Antibody Fv variants against a Clostridium HTH cro/C1-type domain-containing protein

Target sequence: MKNNLKKLIAENNANIEEVAKETGIGRTTIYQIMNTKCVPNVEYAFRLSKYFNVLIEELFFSDEEK

Starting Fv, numbered sequentially along each chain: VH: QVQLVESGGGVVKPGGSLRVSCVVSGFTISDDVMHWVRQAPGKGLEWVSSILQDSSITNYAESVKGRFTISRDNAKNSLYLQMNSLRAEDTAVYYCARQAPRSYGRPEADPWGQGTLVTVSS VL: QAVVTQPPSVSGAPGQRVIISCTGSGSNINEEALVHWYQQLPGTAPKLLIYGNDKRASGVPDRFSGSKSGTSASLAITGLQAEDEADYYCQSYQKPHVMVFGGGTKLTVL

Computed backbone of the complex, before any changes:
Amino acid sequence: MKNNLKKLIAENNANIEEVAKETGIGRTTIYQIMNTKCVPNVEYAFRLSKYFNVLIEELFFSDEEK
Amino acid sequence: QVQLVESGGGVVKPGGSLRVSCVVSGFTISDDVMHWVRQAPGKGLEWVSSILQDSSITNYAESVKGRFTISRDNAKNSLYLQMNSLRAEDTAVYYCARQAPRSYGRPEADPWGQGTLVTVSS
Amino acid sequence: QAVVTQPPSVSGAPGQRVIISCTGSGSNINEEALVHWYQQLPGTAPKLLIYGNDKRASGVPDRFSGSKSGTSASLAITGLQAEDEADYYCQSYQKPHVMVFGGGTKLTVL
């Protein structure tokens, strides 16, 4: 499963420490998601989508969706 | 028809308080991040404040932090800005603006209201 | 506070091409950053013109185009018309949901 987290962080000039603080997701987990090292659970996926104000399918997708 | 209508502007003395409102019709703001943006006479646009969909996170420009409070009432489809300890430099037209969730083909940061004028003068 | 720089004014004759630049100080407009453009006609609210660096908002003529290279974004207007006389603002993000606007560019049509 691919994701746009690294791209959204760059596009919005986000800080990983602030993302971690505001979403309650551990910094290491955010890094792993950014680098496609893990797939987050649904709750983490929703928190990230709300934080970046994107639909969840804009953030997480298969190769055919985006 | 989609409209954002700001109101509550007026003339106020330095140190005073004023509350401006934005009432939205034609769509429901509950899924949107909402913003206040101001424009002093003859000047450019200055972002003031934002509030996430469920009010869980609010953000403020440094120039207004501690004096202004953004809030929303999703049931009334309304956005508010409480302005305290007003200064001459707060004189501006105040716009509310919608930031809908990003999706395929949908633009970000559109639409805007027509603004309400706040004048701070002694 | 992040700074986004635009020329204060540009001018062109009808039919000409003009370019309005938008440059971030430091890292606030990087290769991945999205830049949006707004048109403000005299006495009116701002209107979204270009979003996501290069996408035209609904109803915007194709003579308006956006581009971005590195830390600099550009709005190009070709076939300049009298009704294009307005103020133009670029916008990016200082951080999520915290906007930063350029100082604005007054376009004069000669």

All structures and binding effects here are computed estimates that would need confirming by experiment.

Step 1. The binder carrying Y to P at heavy-chain position 104 and Q to E at light-chain position 94 was predicted to roughly match the parent sequence, which was retained. Heavy-chain Y104 had packed against target K66, whereas proline only grazed target E58, and heavy-chain P101 gained packing on target V54 and L55, perhaps compensating. Light-chain position 94 kept its backbone hydrogen bond to target N13.

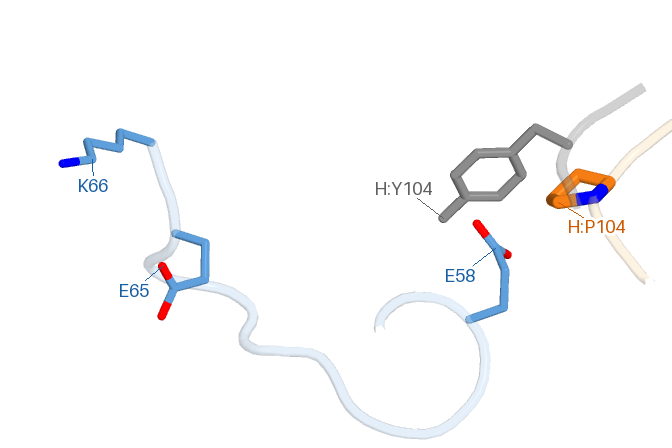
Heavy-chain Y to P at position 104 near target E58, E65 and K66, with the old side chain gray, the new one orange and target residues blue. These views use one predicted model apiece and draw its polar contacts as dashes; the text counts only contacts that most of the models share.

Step 2. With Q to P at heavy-chain position 53, P to R at heavy-chain position 101 and E to Y at light-chain position 32, predicted binding was greatly enhanced, and this became the parent sequence. Heavy-chain P53 replaced a hydrogen bond to target N53 with packing. In CDR-H3, R101 lay along target N53, V54 and L55, a loop its predecessor had hardly reached. Light-chain Y32 kept the contact with target A10. Heavy-chain D31 gained a backbone hydrogen bond to target N53, and light-chain P96 reached target F52. Fuller coverage of the loop probably helped, although no swap was isolated.

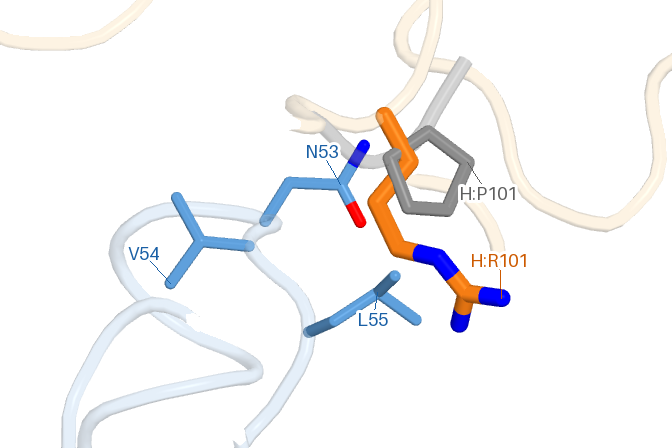
Heavy-chain P to R at position 101, with target N53, V54 and L55.

Step 3. The computed effect of L to H at heavy-chain position 52 and P to Q at heavy-chain position 53 was strongly detrimental. Histidine packed on target Y51, which leucine had only brushed, and glutamine restored the hydrogen bond to target N53. Other contacts formed too, but the heavy-chain D31 bond and light-chain P96 packing on target F52 were lost, suggesting a less favorable seating.

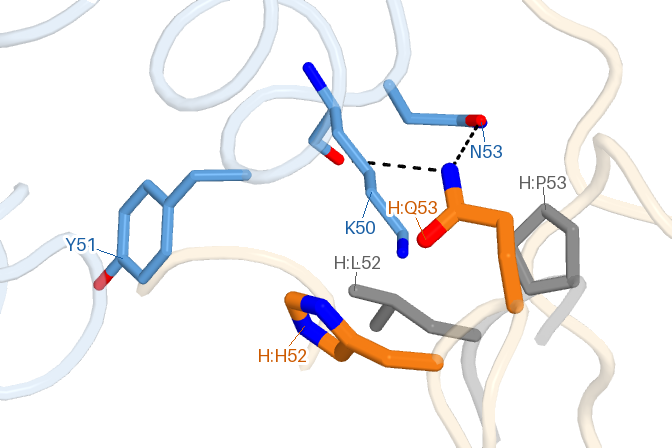
Heavy-chain L to H at position 52 and P to Q at position 53, with target K50, Y51 and N53.

Step 4. R to S at heavy-chain position 101 with H to L at light-chain position 97 was classed as sharply reducing predicted affinity. No reliable complex emerged. Serine lacks arginine's reach along target residues 53 to 55, and leucine cannot form the side-chain hydrogen bond that histidine offered the backbone of target Y51. Either loss could have been responsible.

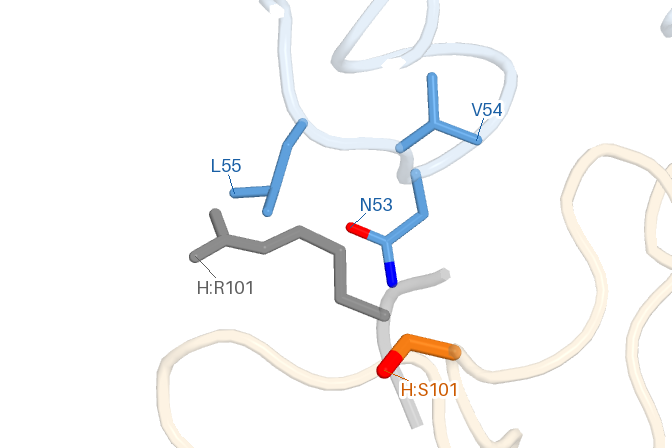
Heavy-chain R to S at position 101, laid onto the earlier pose, with target N53, V54 and L55.

Step 5. The variant with R to L at heavy-chain position 101 and K to F at light-chain position 95 fell far below the parent sequence in predicted binding. Its placement was uncertain. Both swaps removed a positive charge, and phenylalanine could not continue the salt bridge between light-chain K95 and target E18.

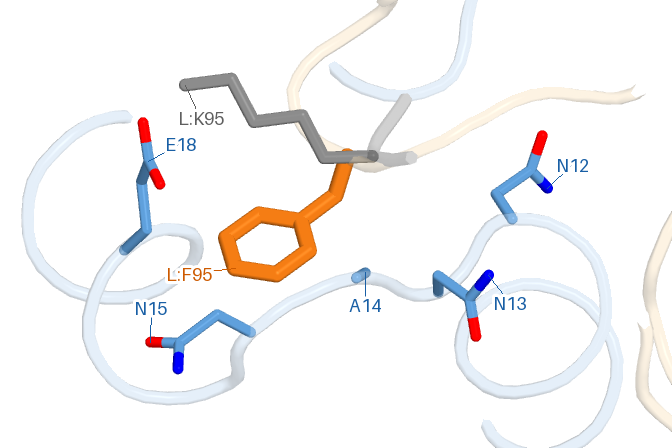
Light-chain K to F at position 95, laid onto the earlier pose, with target N12, N13, A14, N15 and E18.

Step 6. With P to R at light-chain position 96 and H to L at light-chain position 97, modelled binding was greatly reduced. No dependable pose was found. In CDR-L3, proline had nestled among target N12, A14, Y51 and F52, while histidine had bonded to Y51 and packed on F52. A long, charged arginine may have fitted this site poorly.

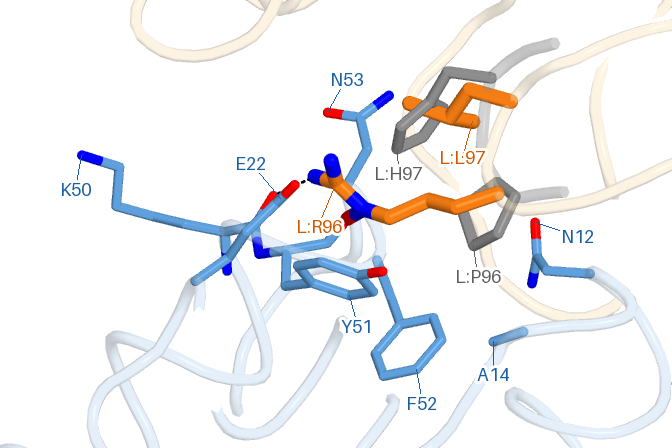
Light-chain P to R at position 96 and H to L at position 97, with target N12, A14, Y51, F52 and nearby residues.

Step 7. The predicted effect of Y to K at heavy-chain position 104 and Y to N at light-chain position 93 was favorable, and both entered the parent sequence. Lysine only skimmed target E58, where tyrosine had packed, although its charge may have suited that acidic neighbor. Light-chain N93 gave up packing on target N12 but kept the backbone hydrogen bond to target N13, and light-chain N28 added another.

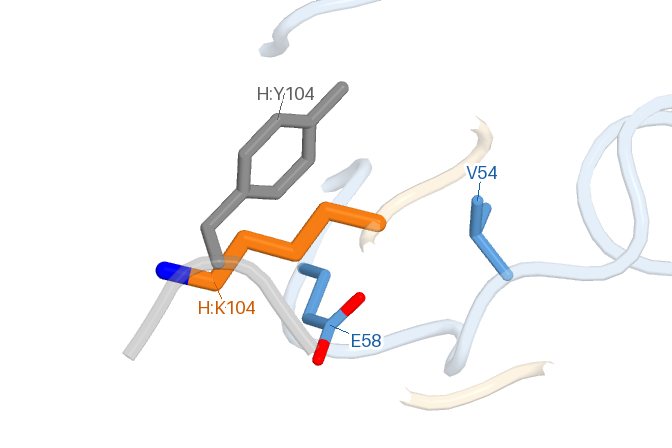
Heavy-chain Y to K at position 104, with the old binder laid onto the new pose beside target V54 and E58.

Step 8. S to P at light-chain position 27 with L to W at light-chain position 34 was classed as lowering predicted affinity. Proline turned a faint contact with target N13 into a backbone hydrogen bond. Tryptophan kept leucine's packing on target E11 and added a bond between their backbones. These contacts did not explain the decline.

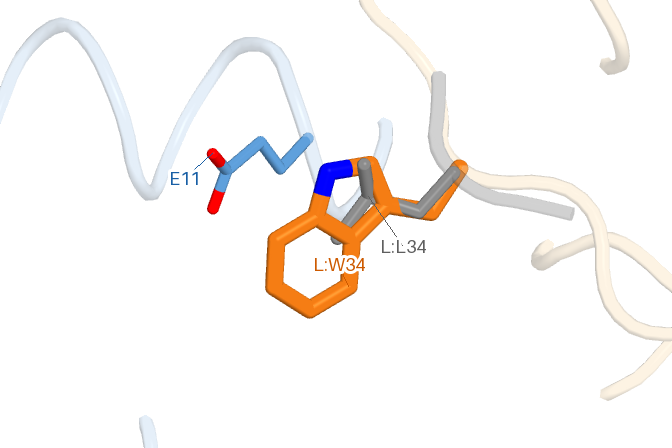
Light-chain L to W at position 34, with target E11.

Step 9. The binder carrying D to E at heavy-chain position 31 and R to E at heavy-chain position 101 was predicted to underperform the parent sequence by a wide margin. Heavy-chain E31 lost the backbone bond to target N53, and E101 held no lasting contact. The light chain gained a backbone bond to target E11 but lost the one from its N28. Releasing the target's 53 to 55 loop was the likely cost.

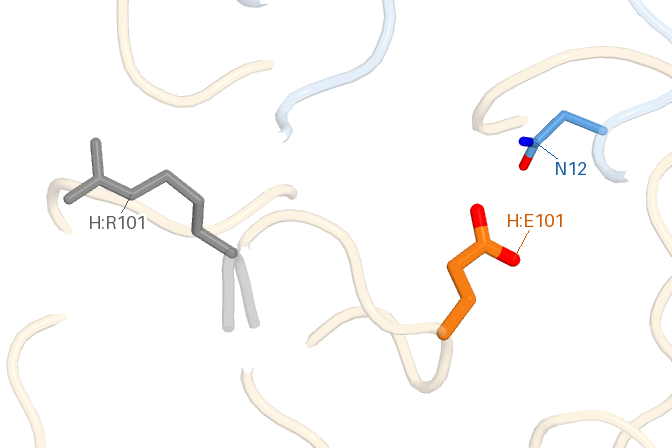
Heavy-chain R to E at position 101, with the old binder laid onto the new pose beside target N12.

Step 10. With L to N at heavy-chain position 52 and P to V at light-chain position 96, expected binding was reduced. Asparagine stayed peripheral, near target K50, and valine kept proline's packing partners. However, light-chain H97 lost its bond to target Y51, and heavy-chain I57 left target E22. Proline's rigidity may have helped position the adjacent histidine.

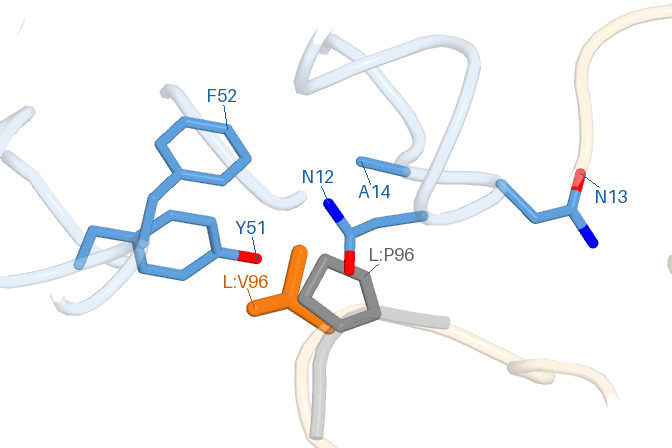
Light-chain P to V at position 96, with target N12, N13, A14, Y51 and F52.

Step 11. The modelled effect of D to E at heavy-chain position 32 and S to T at light-chain position 27 was very detrimental. Threonine gained a backbone bond to target N13, but glutamate lost aspartate's faint contact with target N53. The heavy-chain D31 bond and R101 packing on target N53 and V54 also disappeared, suggesting an indirect disturbance.

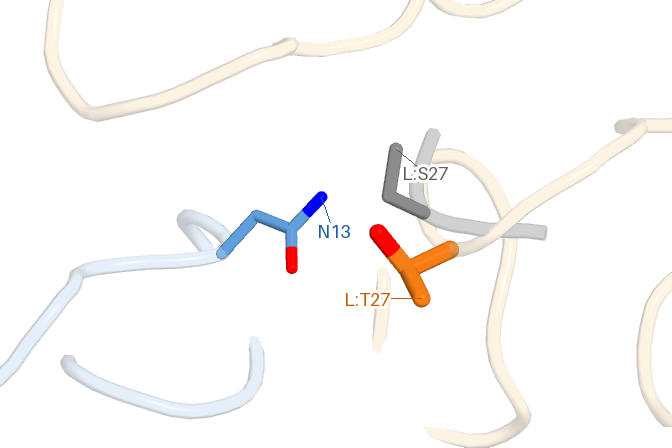
Light-chain S to T at position 27, with target N13.

Step 12. I to V at heavy-chain position 57 with P to R at heavy-chain position 107 was classed as greatly reducing predicted affinity. Isoleucine had packed on target E22 and Y51, whereas the shorter valine only grazed E22. Neither residue at position 107 steadily touched the target, although removing proline may have altered the shape of CDR-H3.

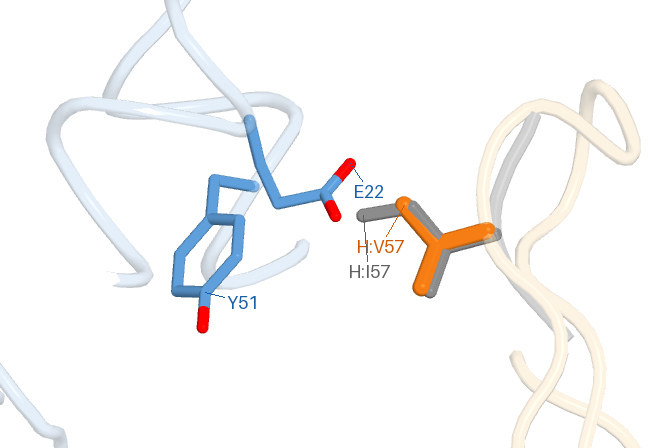
Heavy-chain I to V at position 57, with target E22 and Y51.

Step 13. The variant with A to V at light-chain position 33 and L to V at light-chain position 34 was about level with the parent sequence in predicted binding and was not adopted. Light-chain V33 packed on target N13, which alanine had only brushed, and V34 added a backbone bond to target E11 while still packing there. Loss of the light-chain N28 bond may have offset these gains.

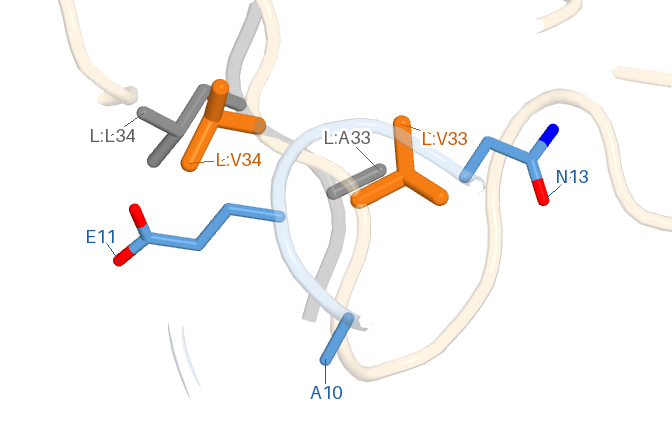
Light-chain A to V at position 33 and L to V at position 34, with target A10, E11 and N13.

Step 14. With V to K at heavy-chain position 33, R to Y at heavy-chain position 101 and S to Q at light-chain position 27, predicted binding dropped steeply. The complex could not be modelled reliably. Both replaced heavy-chain residues had packed on target N53, so disruption there seemed likelier than an effect of the marginal serine.

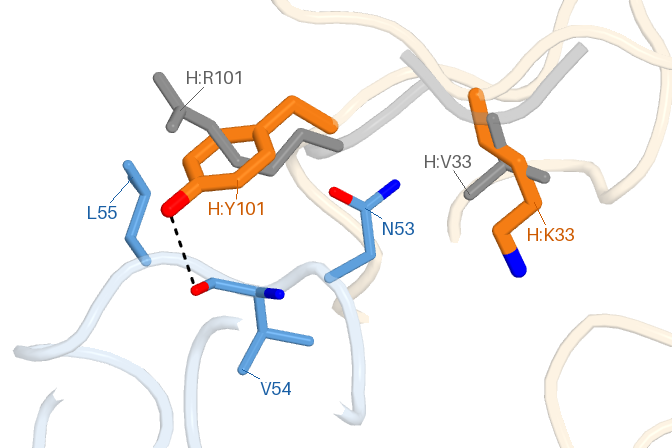
Heavy-chain V to K at position 33 and R to Y at position 101, with target N53, V54 and L55.

Step 15. The computed effect of P to V at heavy-chain position 107, A to Y at light-chain position 33 and H to L at light-chain position 97 was strongly detrimental. No trustworthy pose resulted. Tyrosine may have crowded target A10, E11 and N13, while leucine again removed the side chain that bonded to target Y51.

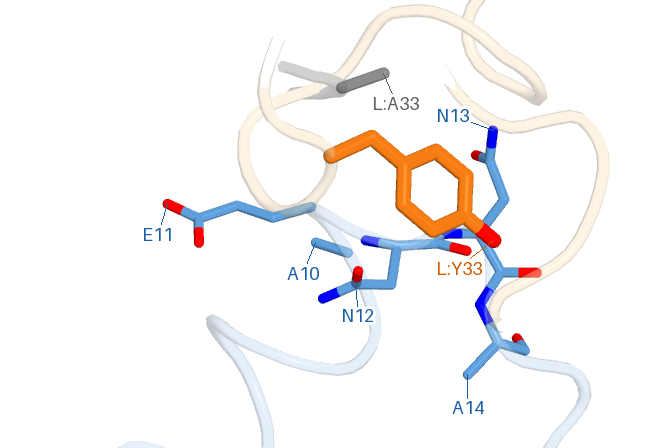
Light-chain A to Y at position 33, laid onto the earlier pose, with target A10 through A14.

Step 16. P to K at heavy-chain position 53 with N to D at light-chain position 93 was classed as severely lowering predicted affinity. The binding arrangement was unresolved. Lysine replaced the compact ring against target N53, and aspartate brought negative charge to a position bonded to target N13, near acidic target E11. Either might have been unfavorable.

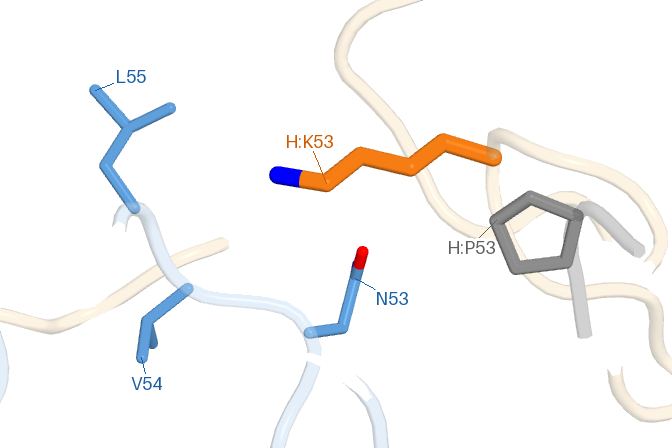
Heavy-chain P to K at position 53, with target N53, V54 and L55.

Step 17. The binder carrying L to E at heavy-chain position 52 and Y to G at light-chain position 32 was predicted to underperform the parent sequence. Glutamate, like leucine, only skirted target K50 and Y51. Glycine gave up tyrosine's packing on target A10 and may have loosened CDR-L1, where N28 lost its bond to target N13.

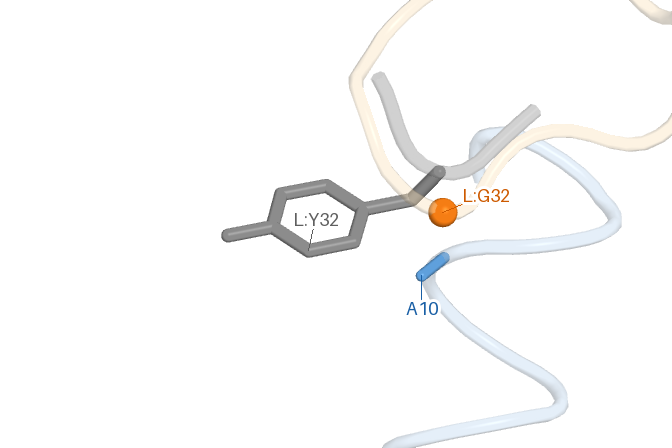
Light-chain Y to G at position 32, with target A10.

Step 18. With A to V at light-chain position 33 and N to T at light-chain position 93, predicted binding was enhanced, and both swaps were kept. Valine again packed on target N13 as the light-chain N28 bond disappeared. Threonine retained the backbone bond to target N13 and added packing on target N12. Since the same valine belonged to a neutral pair in step 13, threonine or the combination may have mattered.

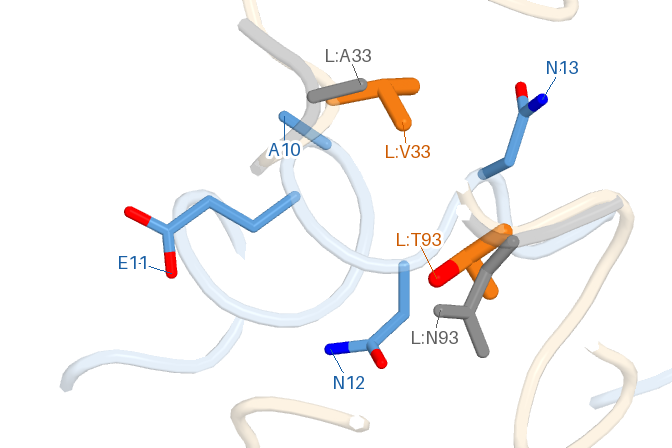
Light-chain A to V at position 33 and N to T at position 93, with target A10 through N13.

The best design combined the swaps from steps 2, 7 and 18. It had a confidently modelled interface and was predicted to bind far better than the starting Fv.

Final sequence: VH: QVQLVESGGGVVKPGGSLRVSCVVSGFTISDDVMHWVRQAPGKGLEWVSSILPDSSITNYAESVKGRFTISRDNAKNSLYLQMNSLRAEDTAVYYCARQARRSKGRPEADPWGQGTLVTVSS VL: QAVVTQPPSVSGAPGQRVIISCTGSGSNINEYVLVHWYQQLPGTAPKLLIYGNDKRASGVPDRFSGSKSGTSASLAITGLQAEDEADYYCQSTQKPHVMVFGGGTKLTVL

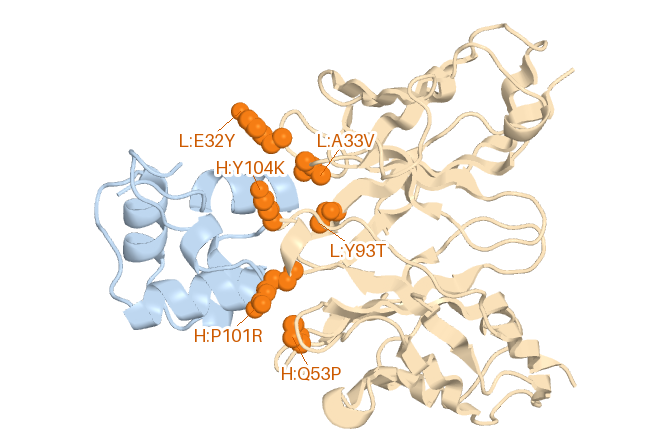
The final complex, with the target pale blue, the binder pale orange and side chains that differ from the start as orange spheres.

The predictions favored close coverage of the target's N53 to L55 loop, with a long arginine at heavy-chain position 101, compact heavy-chain V33 and P53, and a backbone bond from heavy-chain D31. Around target Y51 and F52, they favored rigid light-chain P96, hydrogen-bonding light-chain H97 and hydrophobic heavy-chain I57. Along target A10 to N13, they favored backbone bonds, aromatic light-chain Y32 and small, branched light-chain V33 and T93. Charges were complementary, with light-chain K95 paired to target E18, heavy-chain D54 to target K50, and heavy-chain K104 against target E58.

Although the swaps were never tested singly, the predictions argued against replacing heavy-chain L52, P53, R101 or P107, or light-chain P96 or H97, and against bulky aromatics at light-chain positions 33 and 34. Extra hydrogen bonds alone did not ensure better predicted binding.